# Editing a nanobody against ribonuclease P protein component 2

The target is ribonuclease P protein component 2 from Candidatus Nanohaloarchaea.

Target sequence: MKRKIPAERKSQRYIKFKIHSNTDHSLSDIVEEFWSAVHSYMGSKDASQAEPWLIANKFSRQNQEGVIRVNRDFEDDLRTSLILIDKVQGEDAFLSTQDVSGTLRKLD

Starting nanobody, numbered sequentially along the chain: QVQLQESGGGLVQAGGSLRLSCAASGHIFSINAIGWFRQAPGKEREFVGAIKWRDGSTSYADSVKDRFTISRDNAKNTVYLEMNNLKPEDTAVYYCAALLVLDVDPRTLEYYKYWGQGTQVTVSS

Structure prediction before any mutation:
Amino acid sequence: MKRKIPAERKSQRYIKFKIHSNTDHSLSDIVEEFWSAVHSYMGSKDASQAEPWLIANKFSRQNQEGVIRVNRDFEDDLRTSLILIDKVQGEDAFLSTQDVSGTLRKLD
Amino acid sequence: QVQLQESGGGLVQAGGSLRLSCAASGHIFSINAIGWFRQAPGKEREFVGAIKWRDGSTSYADSVKDRFTISRDNAKNTVYLEMNNLKPEDTAVYYCAALLVLDVDPRTLEYYKYWGQGTQVTVSS
């Protein structure tokens, strides 16, 4: 019986998030907390499969909004990971998610 | 966190070669790319080249294109910078740095979150 090879196509979701804090944060401020939260909830194995990435050119410091790309099967795990963020650079903060898209263009 | 450690620097004659290493440890899954930068005395840190972690694609500054090659050893989580036909103007502290976000120009310093301590390369004439 011939083994069926899974499709190589990536099925990805783009999740818009907003940072809620008394301080306007740069993308560089959030990146460490982002990866720490992902690791804390998913562990290294699931994180590497989830492929969660902050998209730098979609971050707005003025609006405190950004976009994360994640593999479809890990969308809920990503949202749960983001709930763990309660500080950014030592300042109280939390993230909310606003939209989900299969393409980056739809989030504009 | 990602930790980076450079090694392989030293003194070399003009026309010679060196290979620098950048060993990565910690949250390896968070690395998009490794960039090499250099800083000569009295100058700003400048881009040398970068390699994408997953697909191995590379880019180089024009001044080192055709002389420098970046490669990755998947088994060791180590990136190499092979420098050939070295010139005195290549004298600098060389840094590797990790890019942890997507969709940026790898030449842009501001998006590199984690940096190694640097390794000195000196090219004598």
């Amino acid at each position: 019986m011939k083994r069926k090879i899974p499709a190589e196509r990536k099925s990805q979701r783009y999740i818009k998030f907003k940072i809620h804090s008394n301080t306007d944060h740069s993308l560089s401020d959030i990146v460490e907390e982002f990866w720490s939260a992902v690791h804390s909830y998913m562990g290294s194995k699931d994180a590497s499969q989830a492929e969660p990435w902050l998209i730098a050119n979609k971050f707005s410091r003025q609006n405190q909004e950004g976009v994360i790309r994640v593999n479809r099967d890990f969308e809920d795990d990503l949202r749960t990971s983001l709930i763990l963020i309660d500080k950014v650079q030592g300042e109280d903060a939390f993230l909310s998610t606003q939209d989900v898209s299969g393409t980056l263009r739809k989030l504009d | 966190q990602v930790q980076l450690q450079e090694s392989g620097g030293g003194l070399v004659q003009a026309g010679g070669s060196l290979r620098l290493s950048c060993a990565a440890s910690g949250h390896i899954f968070s690395i998009n790319a490794i960039g090499w930068f250099r800083q000569a005395p009295g100058k700003e840190r400048e881009f040398v080249g970068a390699i994408k972690w997953r697909d191995g694609s590379t880019s180089y500054a024009d001044s080192v294109k055709d002389r420098f090659t970046i490669s990755r050893d998947n088994a060791k989580n180590t990136v190499y910078l092979e420098m050939n036909n070295l010139k005195p103007e290549d004298t600098a502290v060389y840094y590797c740095a990790a890019l942890l976000v997507l969709d940026v120009d790898p030449r842009t310093l501001e998006y590199y979150k984690y940096w190694g301590q640097g390794t000195q390369v000196t090219v004598s004439s």

All structures and binding changes here are computed from modelled interfaces, not measured.

## p.His27Ser/p.Leu100Tyr/p.Leu102Met

Is this variant predicted to bind more strongly than the starting design? No, it appears weaker and is dropped.

In CDR1, Ser27 loses histidine's contact with target His39. In CDR3, Tyr100 gives up packing and a backbone hydrogen bond with target Trp35, meeting target Ser28 and Val31 instead. Met102 keeps leucine's contacts and adds target Arg69, while binder Val101 leaves target Leu54. The losses plausibly outweigh the gains, but no single edit can be blamed.

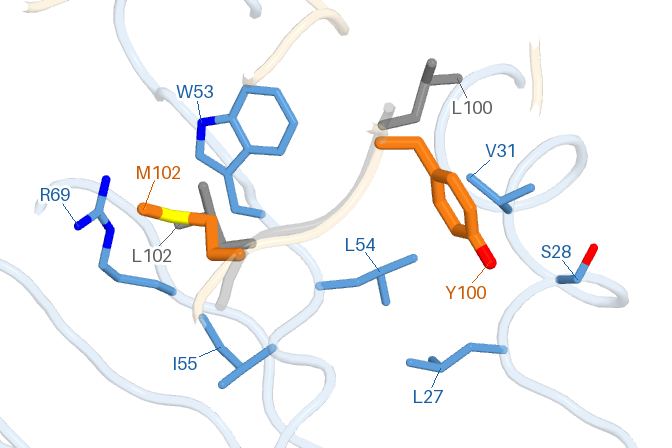
Edits p.Leu100Tyr/p.Leu102Met near target Ser28, Val31, Trp53 and Arg69, with old side chains gray, new ones orange and target residues blue. These views use one predicted model apiece and draw its polar contacts as dashes; the discussion ignores those that don't recur across predictions.

## p.Asp103Ser

What is the expected outcome relative to the best design so far? Binding is likely comparable, so Asp103 stays.

Ser103 trades packing against target Ile55 for a main-chain hydrogen bond with target Asn57, apparently an even exchange.

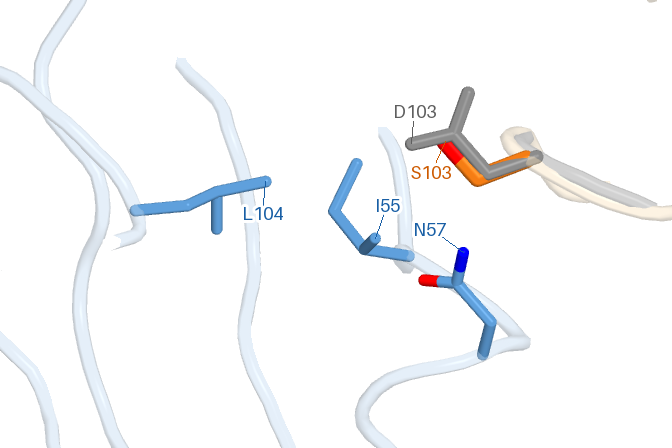
Edit p.Asp103Ser near target Ile55 and Asn57.

## p.Arg54His

How does this edit affect modelled binding? Binding is essentially unaltered, and Arg54 stays.

Neither side chain holds a lasting target contact from this CDR2 position here. Binder Leu100 gains contact with target Val31, without evident benefit.

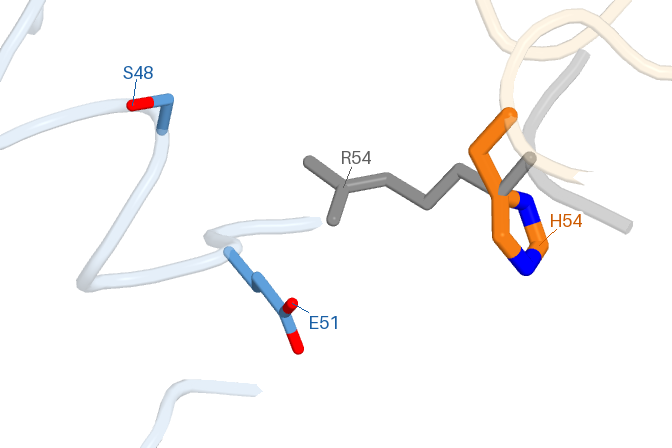
Edit p.Arg54His near target Ser48 and Glu51.

## p.Val101Ala

Does this edit help, hurt or do neither? It hurts predicted binding severely and is discarded.

Binder Val101 rests against target Leu27, Leu54 and Ala56. Alanine probably leaves this hydrophobic patch underfilled, although the variant cannot be placed reliably enough to read its contacts.

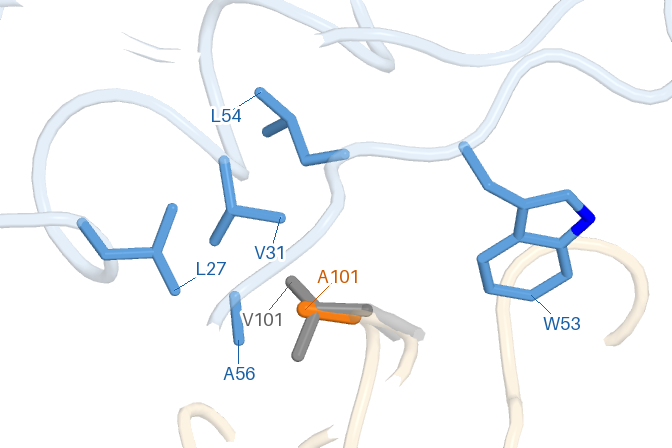
Edit p.Val101Ala near target Leu27, Leu54 and Ala56.

## p.Leu100Gln

Is this variant a tighter or a looser binder? It is predicted to be tighter, and becomes the best design so far.

Gln100 preserves the packing and backbone hydrogen bond with target Trp35 and also reaches target Val31. Meanwhile, binder Val101 loses target Leu27, and binder Lys113 loses target Val31. Glutamine's longer reach may suit this helix surface, but the contacts do not clearly explain the gain.

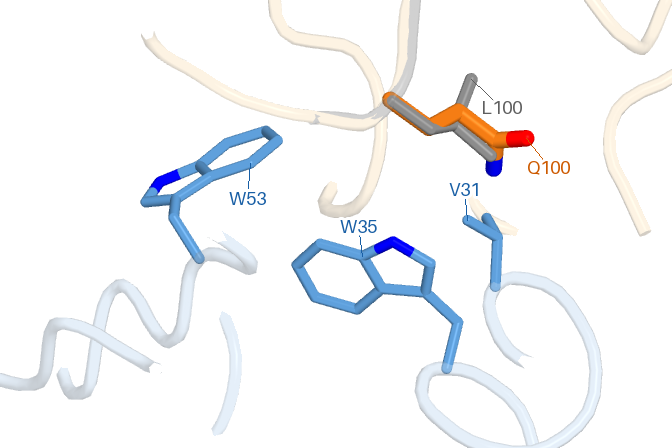
Edit p.Leu100Gln near target Val31, Trp35 and Trp53.

## p.Phe29Tyr

Is this variant predicted to bind more strongly? Yes, it appears to, and Tyr29 is carried forward.

The CDR1 ring still lies against target Trp35, Ser44, Ala47 and Ser48, and its contact with target His39 becomes a hydrogen bond. Tyrosine plausibly suits this partly polar site by adding a hydroxyl while preserving aromatic packing. Binder Asp103 also gains a main-chain bond to target Asn57, and binder Tyr111 meets target Ser28.

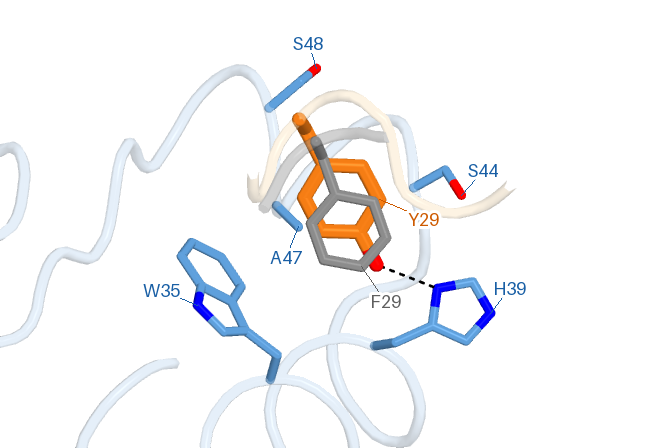
Edit p.Phe29Tyr near target Trp35, His39, Ser44, Ala47 and Ser48.

## p.Lys113Ser

What outcome is expected here? Binding likely matches the best design so far, which keeps Lys113.

Ser113 touches target Val31 but lacks lysine's hydrogen bond to the target Ser28 backbone. Binder Asp103 and Tyr111 lose their new contacts, perhaps offset by binder Gln1 and Val101 meeting target Glu32 and Leu27, respectively.

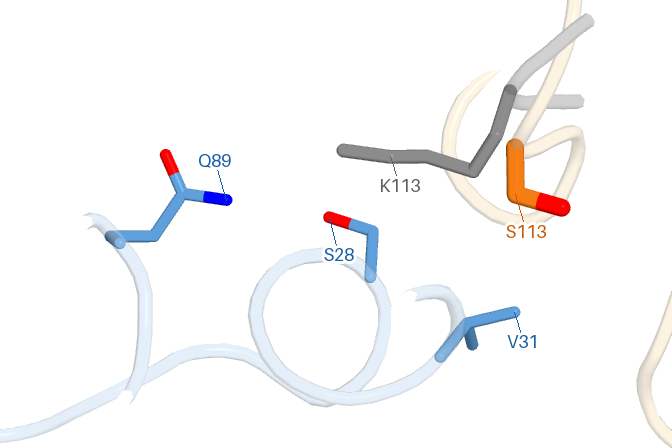
Edit p.Lys113Ser near target Ser28, Val31 and Gln89.

## p.Ser30Asp

What effect does this edit have? An unfavourable one: predicted binding suffers, so Ser30 stays.

Asp30 keeps serine's contact with target Trp35 and adds a hydrogen bond to target His39. However, binder Tyr29 loses its own bond to that histidine, along with packing against target Trp35 and Ser44. The carboxylate seems to compete with its neighbour and unseat the ring.

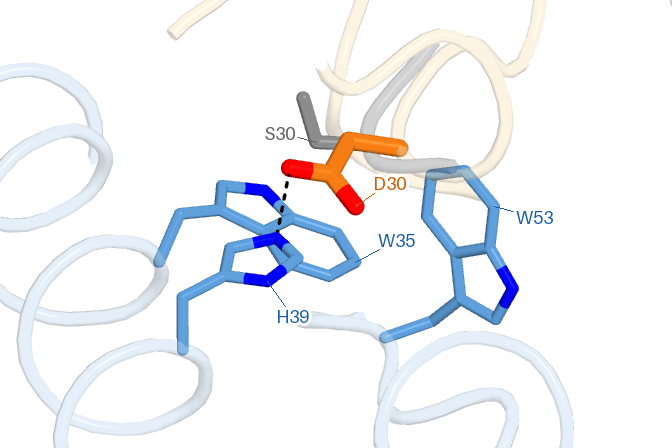
Edit p.Ser30Asp near target Trp35, His39 and Trp53.

## p.Asp103Glu

Does the longer acid help, hurt or do neither? It is predicted to be neutral and is not kept.

Either residue touches target Ile55 and Asn57 and bonds to the latter through the backbone, which need not depend on side-chain length.

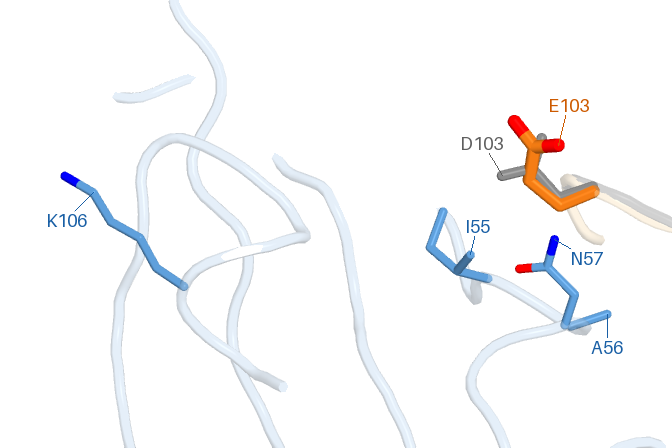
Edit p.Asp103Glu near target Ile55, Asn57 and Lys106.

## p.Leu102Ile/p.Val104Ala/p.Thr108Asp

Is this variant tighter or looser than the best design so far? Tighter, by prediction, and all three CDR3 edits are kept.

Ile102 retains packing against target Trp53 and Ile55 and main-chain bonds with target Leu54 and Ala56, and adds target Arg69. Ala104 only grazes target Ala56, where valine packed, and binder Tyr111 leaves target Ser28. Position 108 has no stable target contact before or after. Beta-branched isoleucine may favour the extended backbone pairing, but its contribution is not isolated.

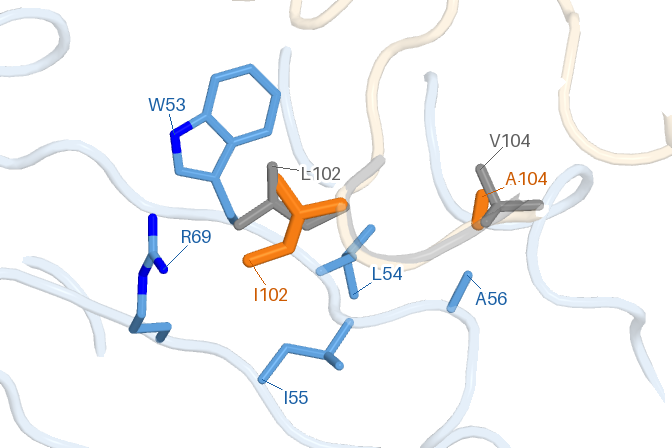
Edits p.Leu102Ile/p.Val104Ala near target Trp53, Ile55, Ala56 and Arg69.

## p.Gln100Leu

Is restoring leucine predicted to strengthen binding? No, it appears comparable, and Gln100 stays.

Leucine now matches glutamine's contacts with target Val31 and Trp35, including the backbone hydrogen bond. Glutamine's earlier advantage therefore seems to depend on the surrounding sequence.

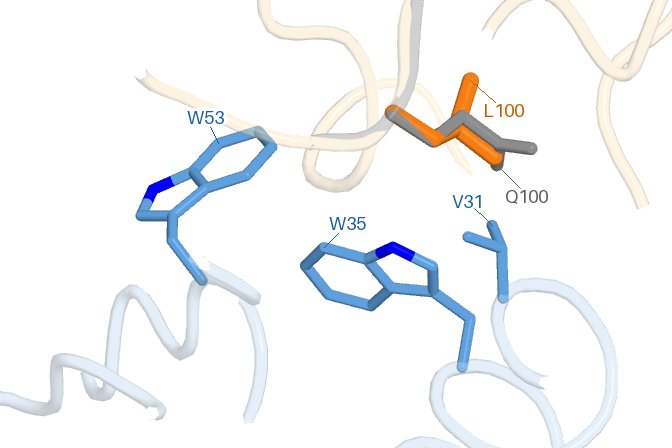
Edit p.Gln100Leu near target Val31, Trp35 and Trp53.

## p.Asp103Arg

What is expected from reversing this charge? Likely similar binding, so Asp103 remains.

Arg103 lies against target Ile55 and Asn57 without aspartate's main-chain bond to the latter. Neither that bond nor the negative charge seems essential.

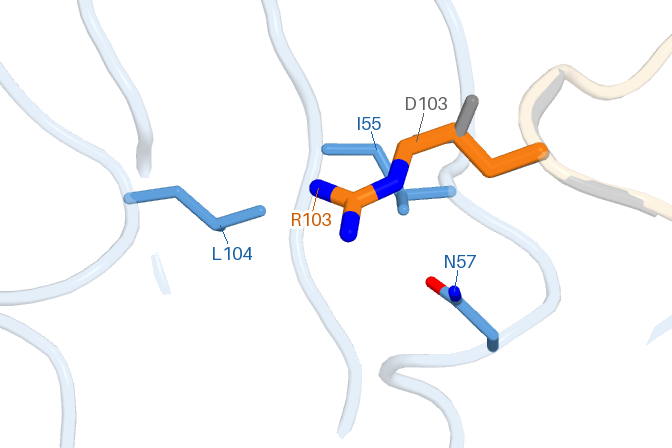
Edit p.Asp103Arg near target Ile55 and Asn57.

## p.Arg107Ser

How does computed binding respond to this edit? It stays about the same, and Arg107 is retained.

Although in CDR3, neither residue engages the target consistently, so there is probably little to lose.

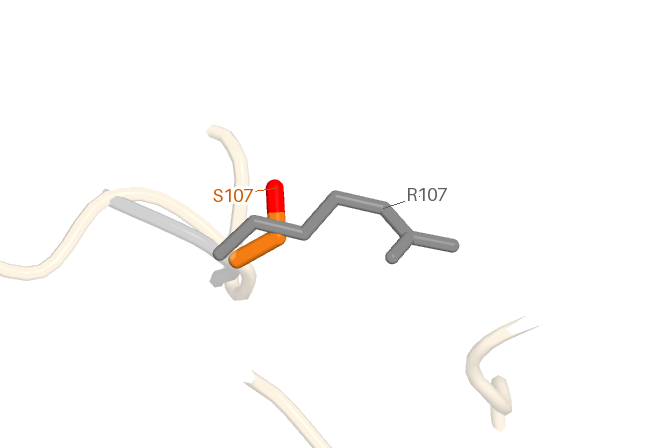
Edit p.Arg107Ser, with no target residue close enough to draw.

## p.Asp55Ser

Is this edit helpful, harmful or neutral? Neutral in the prediction, so Asp55 stays.

This CDR2 position forms no persistent target contact, with or without its charge.

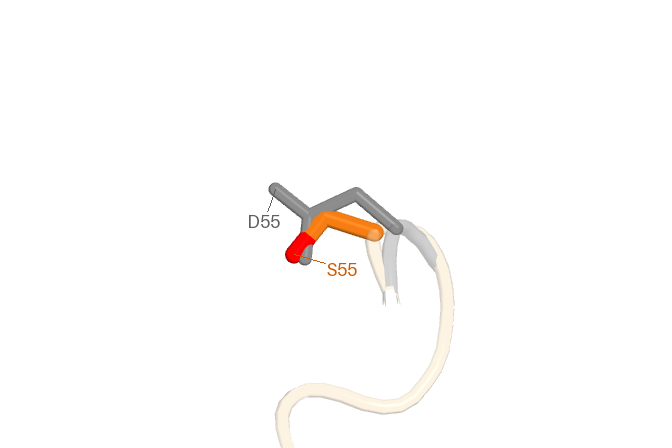
Edit p.Asp55Ser, with no target residue near enough to show.

## p.Glu110Ser

Does this variant bind more tightly or more loosely? Neither: predicted affinity is about level, and Glu110 stays.

Binder residue 110 bonds to target Ser28 through its own backbone, which serine supplies equally well.

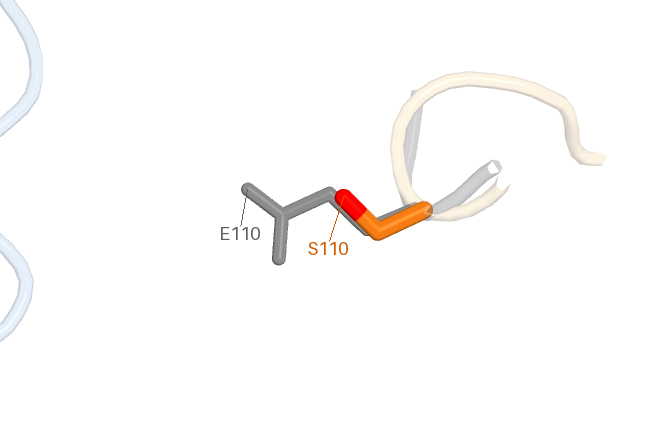
Edit p.Glu110Ser, with no target residue within drawing range.

## p.Tyr29His/p.Asp103Val/p.Tyr111Phe

Is this variant predicted to bind more strongly? No, it appears far weaker and is discarded.

His29 touches target Trp35 and His39 but loses tyrosine's hydrogen bond and its packing against target Ser44, Ala47 and Ser48. Val103 gives up target Ile55 and Asn57, merely brushing target Ala56. Phe111 keeps target Ala56 and adds target Leu27, and binder Arg54 meets target Glu51. Loosening CDR1 and CDR3 together may explain the large drop.

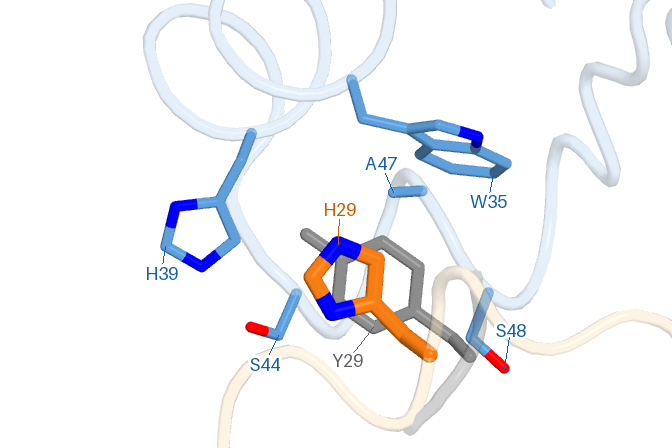
Edit p.Tyr29His near target Trp35, His39, Ser44, Ala47 and Ser48.

## p.Tyr29His/p.Tyr111His/p.Tyr114Arg

What is expected of this combination? Binding is likely comparable to the best design so far, and none of the edits is kept.

This time His29 hydrogen-bonds to target His39 and holds target Ser44, Ala47 and Ser48, although it and binder Gln100 stop packing against target Trp35. His111 keeps target Ala56. Arg114 forms a salt bridge with target Glu32, which tyrosine scarcely reached, and binder His27 gains a hydrogen bond to target His39. These gains may balance the losses, and histidine at 29 evidently need not be damaging.

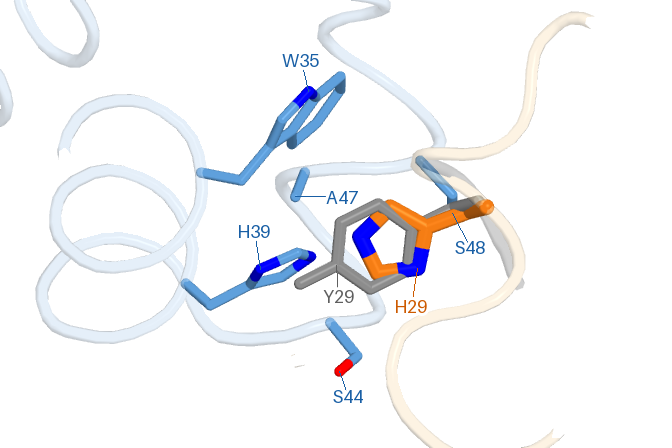
Edit p.Tyr29His in this combination, near target Trp35, His39 and Ser44.

## p.His27Thr

What does this edit do to predicted binding? It leaves it essentially unchanged, and His27 stays.

Thr27 maintains the contact with target His39 that serine lacked earlier, perhaps through its extra methyl group. Binder Arg54 loses a salt bridge with target Glu51 at no apparent cost.

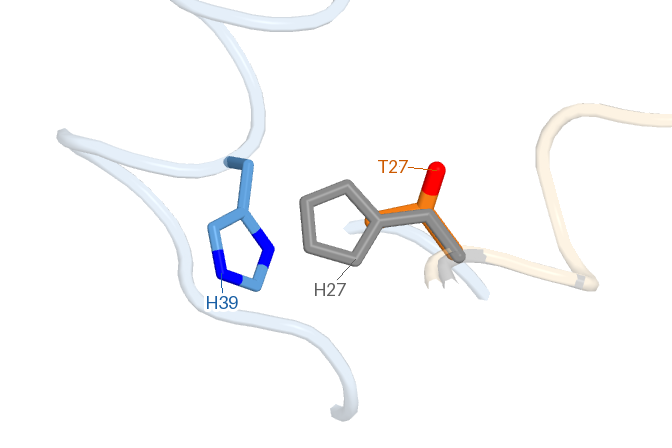
Edit p.His27Thr near target His39.

## The best design and what this target wants

The overall best carries p.Phe29Tyr/p.Leu100Gln/p.Leu102Ile/p.Val104Ala/p.Thr108Asp. It is predicted to bind far better than the starting design, with a confidently modelled interface.

Final sequence: QVQLQESGGGLVQAGGSLRLSCAASGHIYSINAIGWFRQAPGKEREFVGAIKWRDGSTSYADSVKDRFTISRDNAKNTVYLEMNNLKPEDTAVYYCAALQVIDADPRDLEYYKYWGQGTQVTVSS

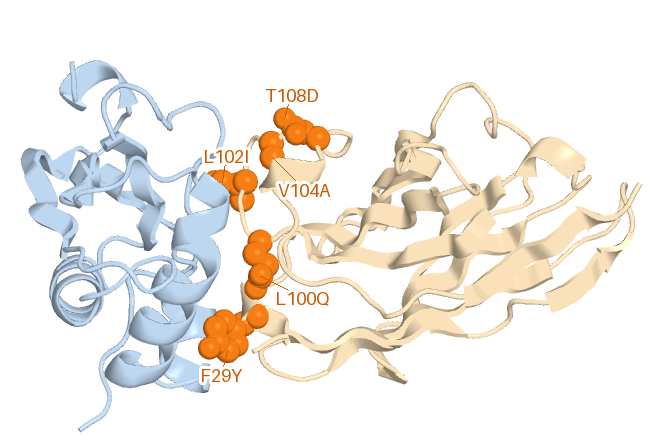
The final complex, with the target pale blue, the binder pale orange and side chains that differ from the start as orange spheres.

The predictions favour an interface carried by binder positions 29 and 100 to 102. Position 29 suits an aromatic ring that can hydrogen-bond to target His39 while covering target Trp35, Ser44, Ala47 and Ser48, as tyrosine does. Position 100 takes glutamine or, in the final context, leucine, with its backbone bonded to target Trp35. Position 101 wants valine's hydrophobic bulk against target Leu27, Leu54 and Ala56. Position 102 suits a hydrophobic side chain against target Trp53 and Ile55, with its backbone paired to target Leu54 and Ala56; isoleucine, accompanied by binder Ala104 and Asp108, fares best.

The predictions argue against shrinking binder Val101, placing aspartate at 30, or combining edits that pull 29 or 100 from their partners. The single edits tried at binder positions 27, 54, 55, 103, 107, 110 and 113 make little computed difference.